# Replacements in a minibinder for kinesin light chain

Our target was kinesin light chain from leotiomyceta, possibly just one domain of it.

Target sequence: METRKEKLGSNHPDTLISIANLASTYRNQGRWEEAEKLEVEVMETSKEKLGSDHPDTLISIANLASTFWNQGRWEEAEKLDMEVMETSKERLGSDHPSTLTSMANLASTYRNQETRKEKLRSDHPDTLISMANLASTYRNQGRWEEAEKLEVEVIETSKEKLGSDHPDTLNSMANLASTYRNQGR

Starting minibinder: MLEEIKKEIEEALEKGLTQNEFAEALVEIVKKYGSSEEVAKALIEAVAESPQYRGAAFSAFLLAELRQ

Predicted structure:
């Protein structure tokens, strides 16, 4: 059974426009996975037929990056955002409006990576609770070195965010002292 | 000018356009107000809260330049 893409001749310029328009419709409907499949094909075909630095190719890369971005796939979006920004800078100059908008797209990806990292890092309240619970699990399993790494990070972050005298900071210090005792220190 | 640009973008945002259609609306704004850093900043700010239109400002400047 042949695919519809094969029947349409995916290398034909009108076929690429039709595929890109369908992907745009899927994006508007929030159907990111369906848009992604079409956008990968448009990007790959555009690179082959038009070259990696062609404006239509750059637009196709930016569209796929935005689809990854909306899926929360920040690292995949970052790779494509960087390609668009670097190519735009080289071809159009650092001050060109297209280069500036590509930088804004890359910056938005970095902000979401940092926001995700903050939620998962030791200085986010939910992350501190999760790290403390995991350290407790490691202590119960006798995995003292793994517990120590987490407990040190919990203490350092708790001091910074809550203060050295905060009950949670003091409890974390007690947990680390227990861990050191079991390591023979 | 900046307030006029933002007002036109907000009107376009209310139309429920696809990303490609929205990018075309932005091309007309770029043609009207010029391809400048000031216009770029206005477009970036205006679409910052519309994830479905991410990338439209990049496309609009590139297309406006190619179609001159």
């Amino acid at each position: 059974m042949e695919t519809r893409k094969e029947k349409l001749g995916s290398n034909h310029p009108d076929t690429l426009i039709s595929i890109a328009n369908l992907a745009s419709t899927y994006r508007n409907q929030g159907r990111w996975e369906e848009a992604e499949k079409l956008e990968v094909e448009v990007m790959e075909t555009s690179k082959e037929k038009l070259g990696s630095d062609h404006p239509d190719t750059l637009i196709s890369i930016a569209n796929l990056a935005s689809t990854f971005w909306n899926q929360g796939r920040w690292e995949e979006a970052e790779k494509l955002d960087m390609e668009v920004m670097e190519t735009s800078k080289e071809r159009l100059g650092s001050d060109h409006p297209s280069t500036l908008t590509s930088m804004a797209n890359l910056a938005s990806t970095y902000r979401n990576q940092e926001t995700r990292k903050e939620k998962l890092r030791s200085d986010h309240p939910d992350t501190l609770i999760s790290m403390a619970n995991l350290a407790s699990t490691y202590r119960n399993q006798g995995r003292w070195e793994e517990a120590e790494k987490l407990e040190v990070e919990v203490i350092e972050t708790s001091k910074e965010k809550l203060g050295s005298d905060h009950p949670d900071t003091l409890n974390s210090m007690a947990n680390l002292a227990s861990t050191y005792r079991n390591q023979g220190r | 000018m900046l307030e006029e640009i933002k007002k036109e973008i907000e009107e376009a945002l209310e139309k429920g356009l696809t990303q490609n259609e929205f990018a075309e609306a932005l091309v007309e704004i770029v043609k009207k107000y010029g391809s400048s850093e000031e216009v770029a900043k206005a477009l970036i700010e205006a679409v910052a809260e519309s994830p479905q239109y991410r990338g439209a400002a990049f496309s609009a400047f590139l297309l406006a330049e190619l179609r001159q």

Every structure and binding effect you will meet here was computed, and none was measured.

## S35I and I44V

Within the binder, S35I with I44V sharply decreased predicted affinity. Loop residue Ser35 had only grazed the target's Pro97, and isoleucine packed against it. In helix 3, Val44 kept isoleucine's contacts with the target's Thr101 and Ala104. The shorter valine may have filled that space less well, but the contacts did not explain so large a drop. The starting design remained the incumbent.

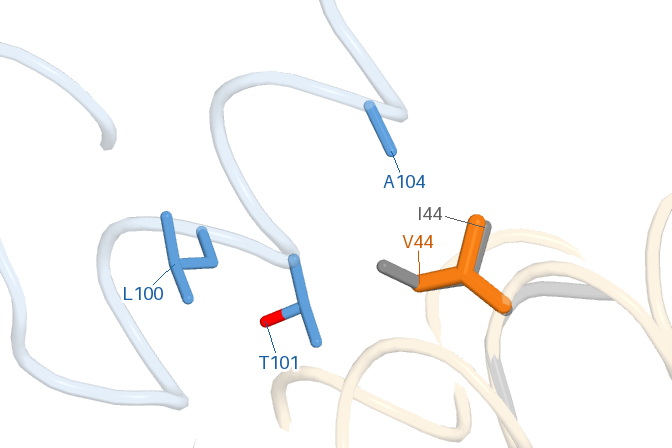
I44V is shown near the target's Leu100, Thr101 and Ala104, with the old side chain gray, the new one orange and target residues blue. Each close-up shows one of several predicted models, with close polar atoms joined by dashes; only those that persist from model to model count as bonds in the text.

## Q19E and G55S

Here was the call for Q19E with G55S: predicted binding was up. In helix 2, Gln19 had hydrogen-bonded to the target's Ser24, Arg27 and Asn63, whereas glutamate formed a salt bridge with Arg27. In helix 4, Ser55 offered Asn63 a hydroxyl that glycine lacked. These gains presumably outweighed the lost hydrogen bonds, including those from the binder's Arg54 to the target's Ser66 and Ser108. Both replacements went into the new incumbent.

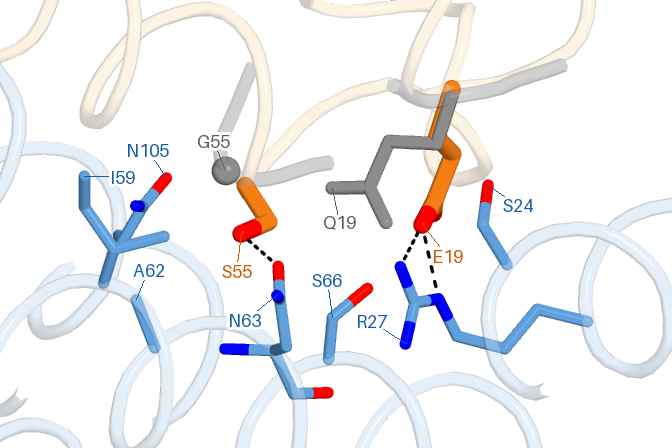
Q19E and G55S are shown with target residues including Ser24, Arg27 and Asn63.

## E19H and P51T

Here E19H with P51T lowered predicted binding. Histidine packed against the target's Arg27 and made a backbone hydrogen bond to Ser24, but gave up the salt bridge. In helix 4, Thr51 traded proline's packing on the target's Trp69 for a backbone hydrogen bond to Asn70. Either loss could have mattered, and the incumbent stayed.

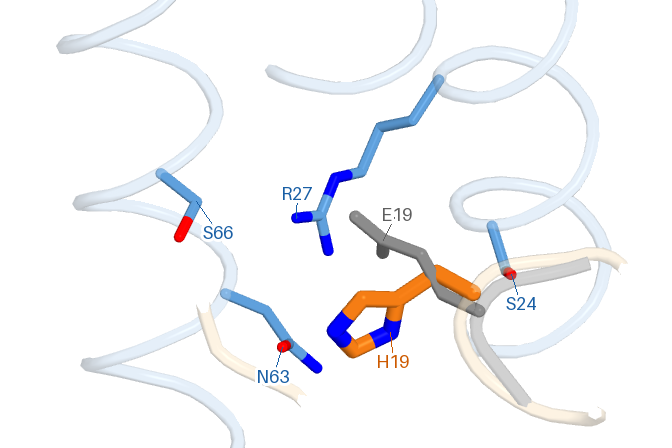
E19H is shown with the target's Ser24, Arg27, Asn63 and Ser66.

## T18E and A40Y

Within the binder, T18E with A40Y greatly decreased predicted affinity. Loop residue 18 touched the target's Asn28 both before and after. In helix 3, Ala40 had nestled against the target's Pro97 and Leu100; tyrosine kept only Leu100, and the binder's Glu37 lost its contacts. The ring may have been too bulky for this close approach. Neither replacement was kept.

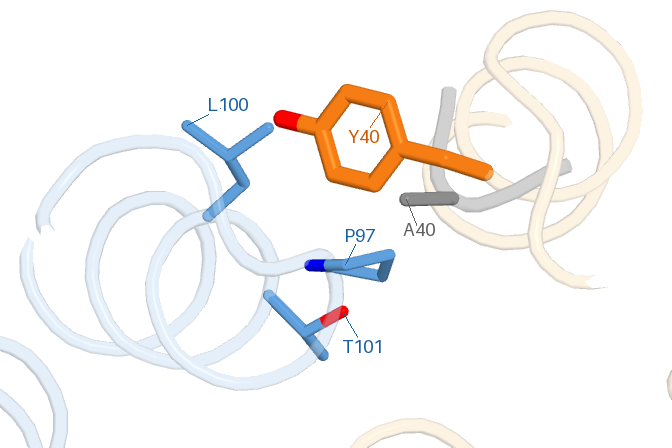
A40Y is shown with the target's Pro97, Leu100 and Thr101.

## T18S and N20D

The call for T18S with N20D was that predicted binding was up. Ser18 made less contact with the target's Asn28 than threonine had. In helix 2, Asn20 had hydrogen-bonded to the target's Asn21, while aspartate bonded to Ser24. A carboxylate is a good partner for a hydroxyl, which might account for the gain, though neither replacement was tested alone. This design became the incumbent.

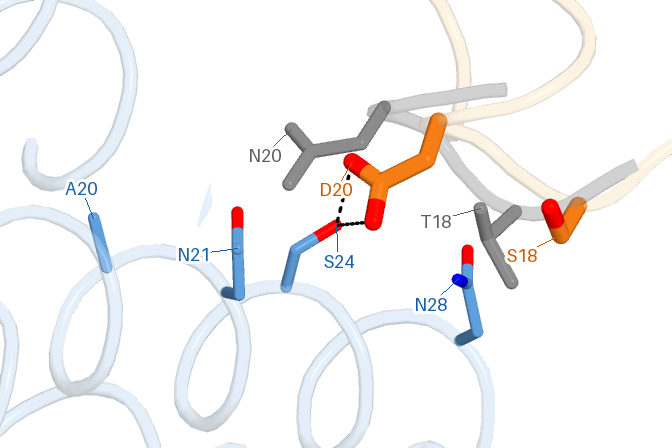
N20D and T18S are shown with the target's Ala20, Asn21, Ser24 and Asn28.

## R54W and S55W

Here R54W with S55W lowered predicted binding drastically. In helix 4, Arg54 had formed a salt bridge with the target's Asp81 and lain against Ser66, Trp69 and Asn105, while Ser55 bonded to Asn63. With the tryptophans, the binder could not be placed reliably, so I cannot give you new contacts. Lost charge and added bulk were both plausible causes. The incumbent stood.

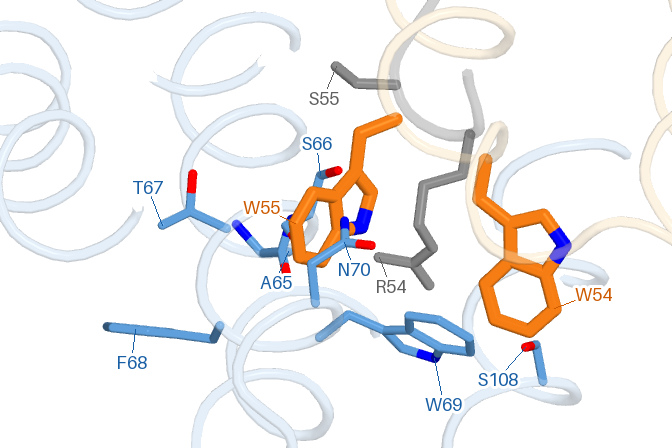
R54W and S55W are laid onto the earlier design's pose, near target residues including Ser66, Trp69 and Ser108.

## S35I and A40S

Within the binder, S35I with A40S decreased predicted affinity by a wide margin. Ile35 again packed on the target's Pro97. Ser40 kept Pro97 but lost Leu100, and the binder's Glu37 and Phe61 lost packing too. A hydroxyl may suit this nonpolar patch poorly. Notice, though, that both designs containing S35I fell, so it could share the blame. Both replacements were dropped.

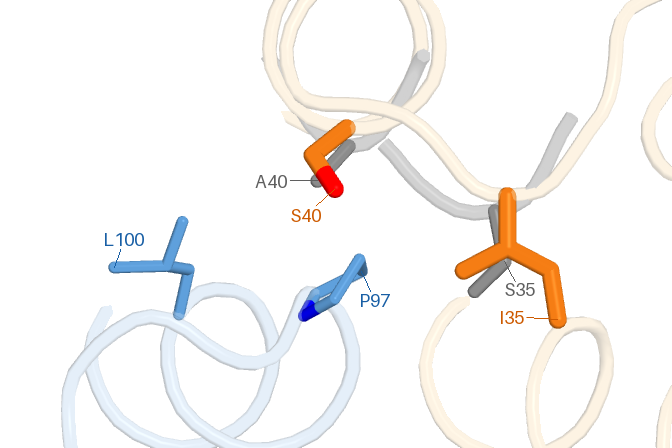
A40S and S35I are shown with the target's Pro97 and Leu100.

## E19V and I44R

For E19V with I44R, the call was that predicted binding was far down. Val19 only brushed the target, losing the Arg27 salt bridge and a backbone hydrogen bond to Asn28. Arg44 kept the target's Thr101 and Ala104 but lost Leu100, and it brought a charge to a largely nonpolar patch. Either could have been costly, and the incumbent held.

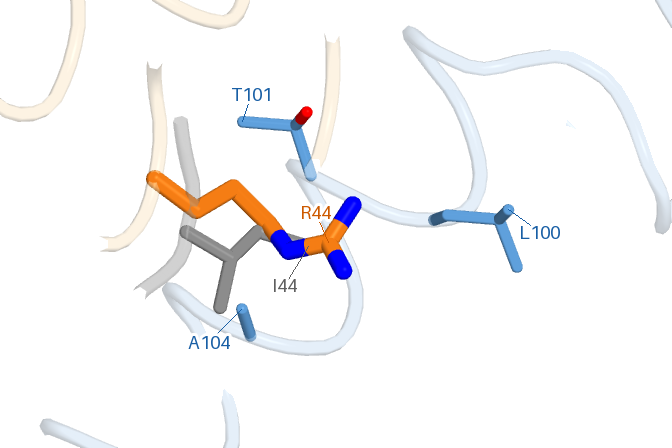
I44R is shown with the target's Leu100, Thr101 and Ala104.

## E8D and A57M

Here E8D with A57M raised predicted binding. Position 8, in helix 1, had no lasting target contact with either side chain. In helix 4, Ala57 had scarcely reached the target's Thr101, whereas the longer methionine packed against it. That made A57M the likelier contributor, although it was not isolated. Both replacements joined the incumbent.

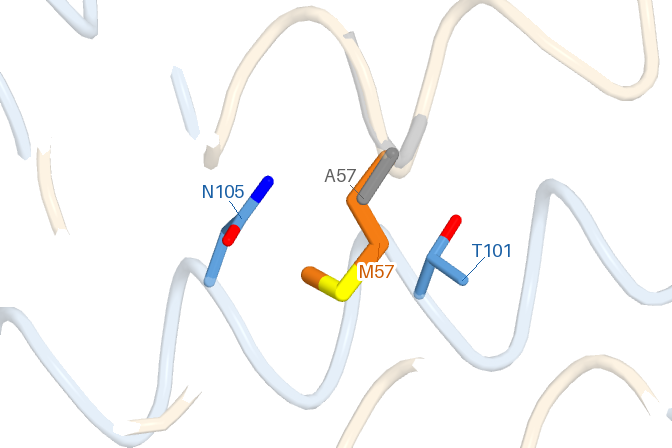
A57M is shown with the target's Thr101 and Asn105.

## M57R and F58M

Within the binder, M57R with F58M strongly decreased predicted affinity. Arg57 kept the packing on the target's Thr101 and added a hydrogen bond to Asn105. Next door, Phe58 had sat among the target's Leu58, Ala62, Val84, Ser98 and Ser102. Methionine picked up Thr101 but lost Leu58, Ala62 and Ser98, suggesting that a flexible chain filled this pocket less well than the ring. The incumbent was retained.

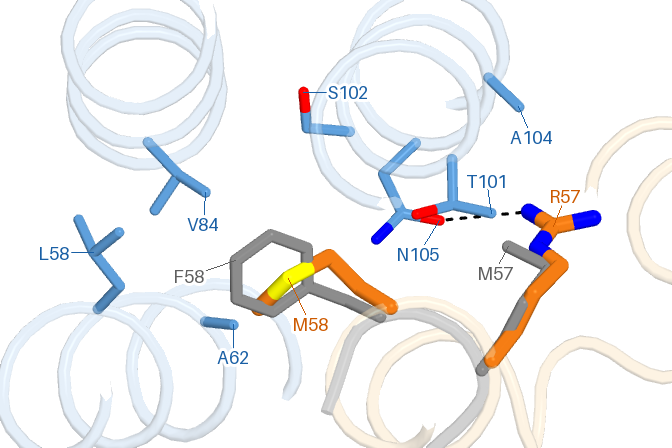
F58M and M57R are shown with target residues including Leu58, Ala62, Val84, Thr101 and Asn105.

## A48Q and L66K

Here was the call for A48Q with L66K: predicted binding was about flat. Position 48, in helix 3, made no persistent target contact either way. Near the end of helix 4, Lys66 exchanged leucine's packing on the target's Pro55 for a salt bridge with Asp56. Perhaps that was an even trade. Neither replacement was carried forward.

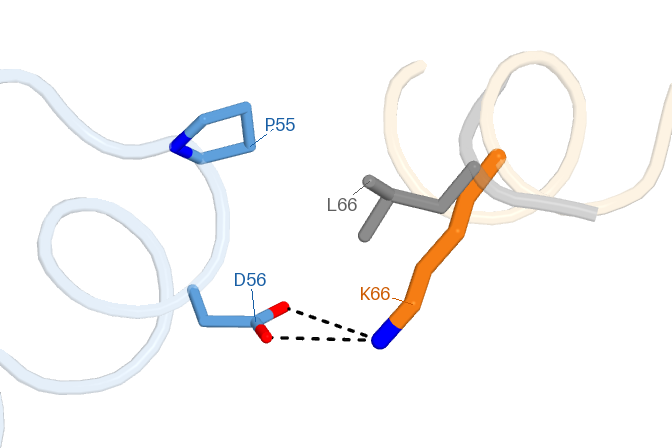
L66K is shown with the target's Pro55 and Asp56.

## I44M and M57L

Here I44M with M57L lowered predicted binding substantially. Leu57 packed on the target's Thr101, as methionine had. Met44 kept the target's Leu100 and Thr101 but lost Ala104, and the binder's Ala40 slipped off Leu100. Both replacements were hydrophobic, so I would suspect shape. The incumbent stayed.

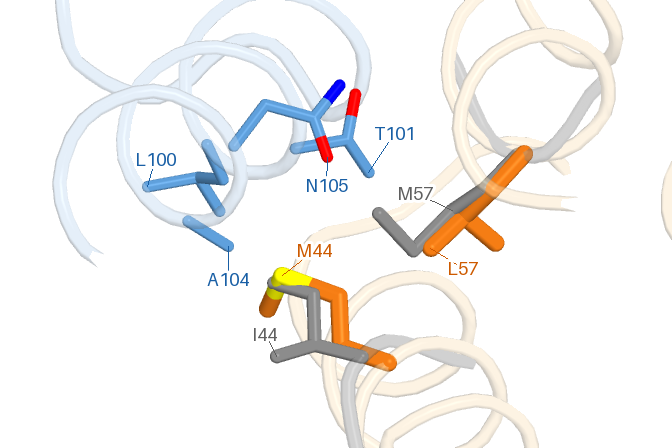
I44M and M57L are shown with the target's Leu100, Thr101, Ala104 and Asn105.

## E19I and F58L

Within the binder, E19I with F58L sharply decreased predicted affinity. Ile19 packed on the target's Arg27 and Asn28 and kept the backbone hydrogen bond, but could form no salt bridge. The binder's new Leu58 reached only Val84 and Ser98 in the target's pocket, probably leaving it underfilled. The incumbent was unchanged.

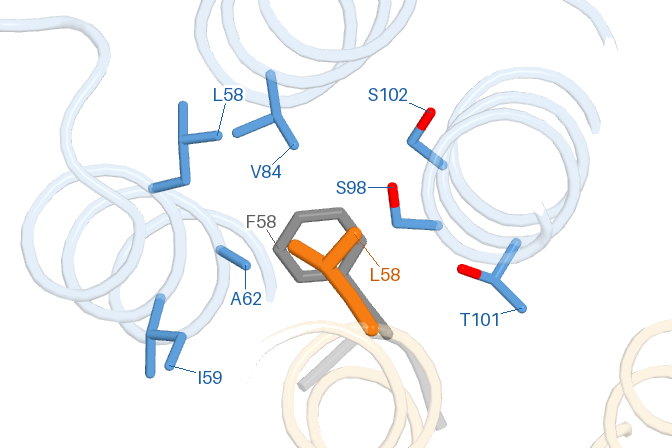
F58L is shown with target residues including Leu58, Ala62, Val84, Ser98 and Ser102.

## R54V and F58Y

The call for R54V with F58Y was that predicted binding was steeply down. No trustworthy bound arrangement emerged, so we can only reason from chemistry. Valine lacked the reach and charge that arginine had offered the target's Asp81, and tyrosine added a hydroxyl that the phenylalanine pocket might not accommodate. Neither was kept.

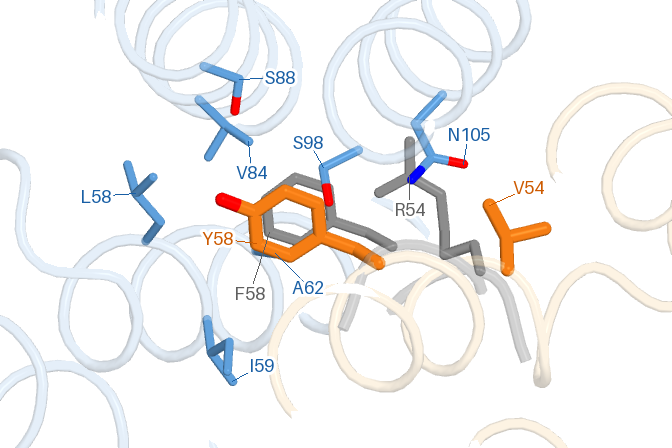
F58Y and R54V are laid onto the earlier design's pose, near target residues including Ala62, Val84, Ser88 and Asn105.

## E19A and E65F

Here E19A with E65F lowered predicted binding greatly. In helix 4, Glu65 had hardly touched the target's His96, while phenylalanine packed on His96 and Pro97 and made a backbone hydrogen bond to His96. But Ala19 lost steady contact with the target, and the binder's Asp20 lost its bond to Ser24. The new packing apparently could not compensate for a loosened helix 2. The incumbent remained.

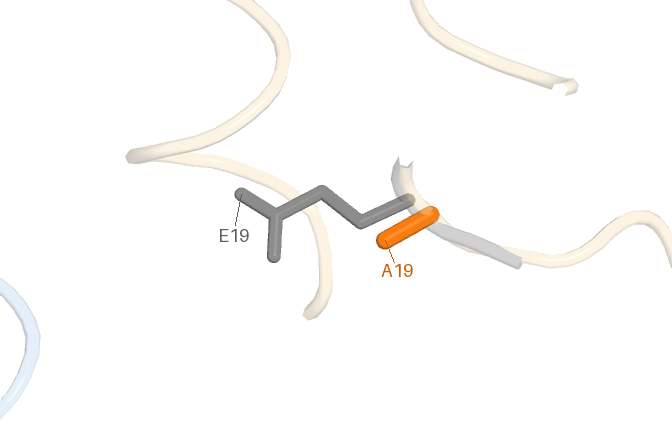
E19A is shown with the old binder laid onto the new pose and no target residue close enough to draw.

## S35D and S55F

Within the binder, S35D with S55F decreased predicted affinity. Asp35, like serine, only skimmed the target. Phe55 packed on the target's Ile59, Ala62 and Asn63 but gave up serine's hydrogen bond to Asn63, and the binder's Glu19 lost its backbone bond to Asn28. A small polar side chain may fit better here. Both replacements were discarded.

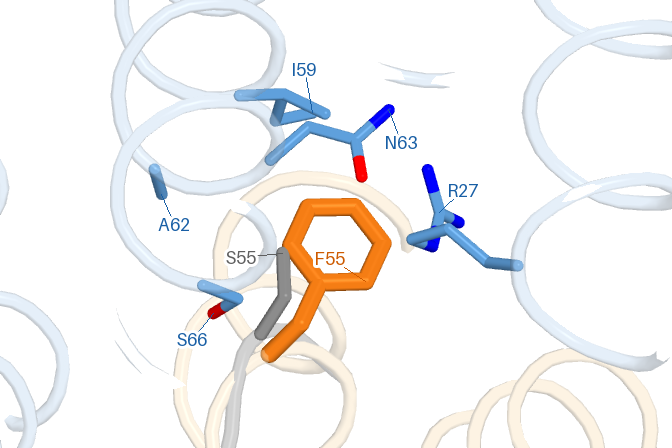
S55F is shown with target residues including Ile59, Ala62 and Asn63.

## E19T and F58L

For E19T with F58L, the call was that predicted binding was far down. Thr19 lost the salt bridge to the target's Arg27 and only grazed Asn28. Leucine again covered just part of the target's pocket, this time Ala62 and Ser98. Extra packing by the binder's Phe61 and Glu65 apparently did not make up for that, and the incumbent held.

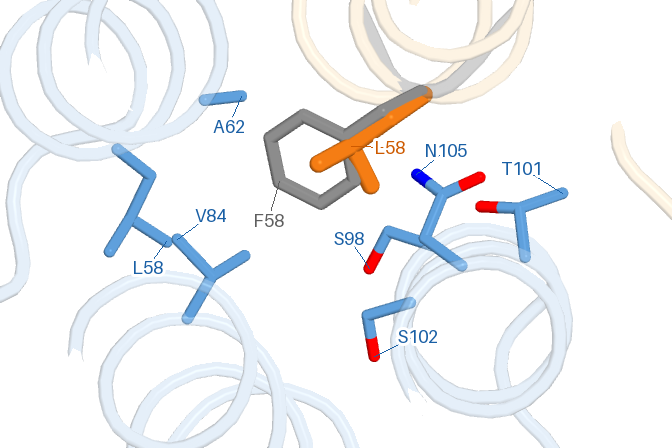
F58L is shown with target residues including Leu58, Ala62, Val84 and Ser98.

## What this target asks of a binder

The best design carried E8D, T18S, Q19E, N20D, G55S and A57M. It was predicted to bind far better than the start, with a confidently modelled interface.

Final minibinder: MLEEIKKDIEEALEKGLSEDEFAEALVEIVKKYGSSEEVAKALIEAVAESPQYRSAMFSAFLLAELRQ

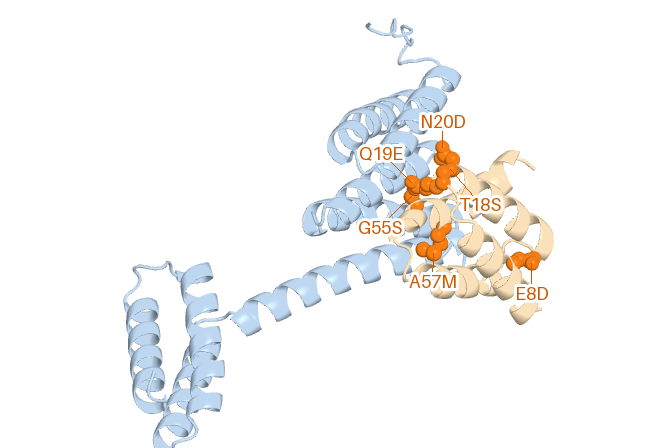
The final complex is shown with the target pale blue, the binder pale orange and side chains that differ from the start as orange spheres.

So what should you take away? Replacements came in pairs, which makes each preference an inference. On binder helix 4, the predictions favored Arg54 reaching the target's Asp81, a small polar Ser55 beside Asn63, Met57 against Thr101, and the ring of Phe58 in the pocket around Ala62 and Val84. The binder's Ser59, Phe61, Leu62 and Leu63 supplied further packing but were never varied.

On helix 3, the predictions favored a small nonpolar Ala40 and a branched Ile44 against the target's surface from Pro97 to Ala104. On helix 2, they favored acidic side chains, with Glu19 facing the target's Arg27 and Asp20 facing Ser24.

They argued against removing the charge at binder position 19 or 54, adding bulk at 40 or 55, or replacing Ile44 or Phe58, even with something similar. New contacts elsewhere did not rescue the predicted binding of designs that gave these features up.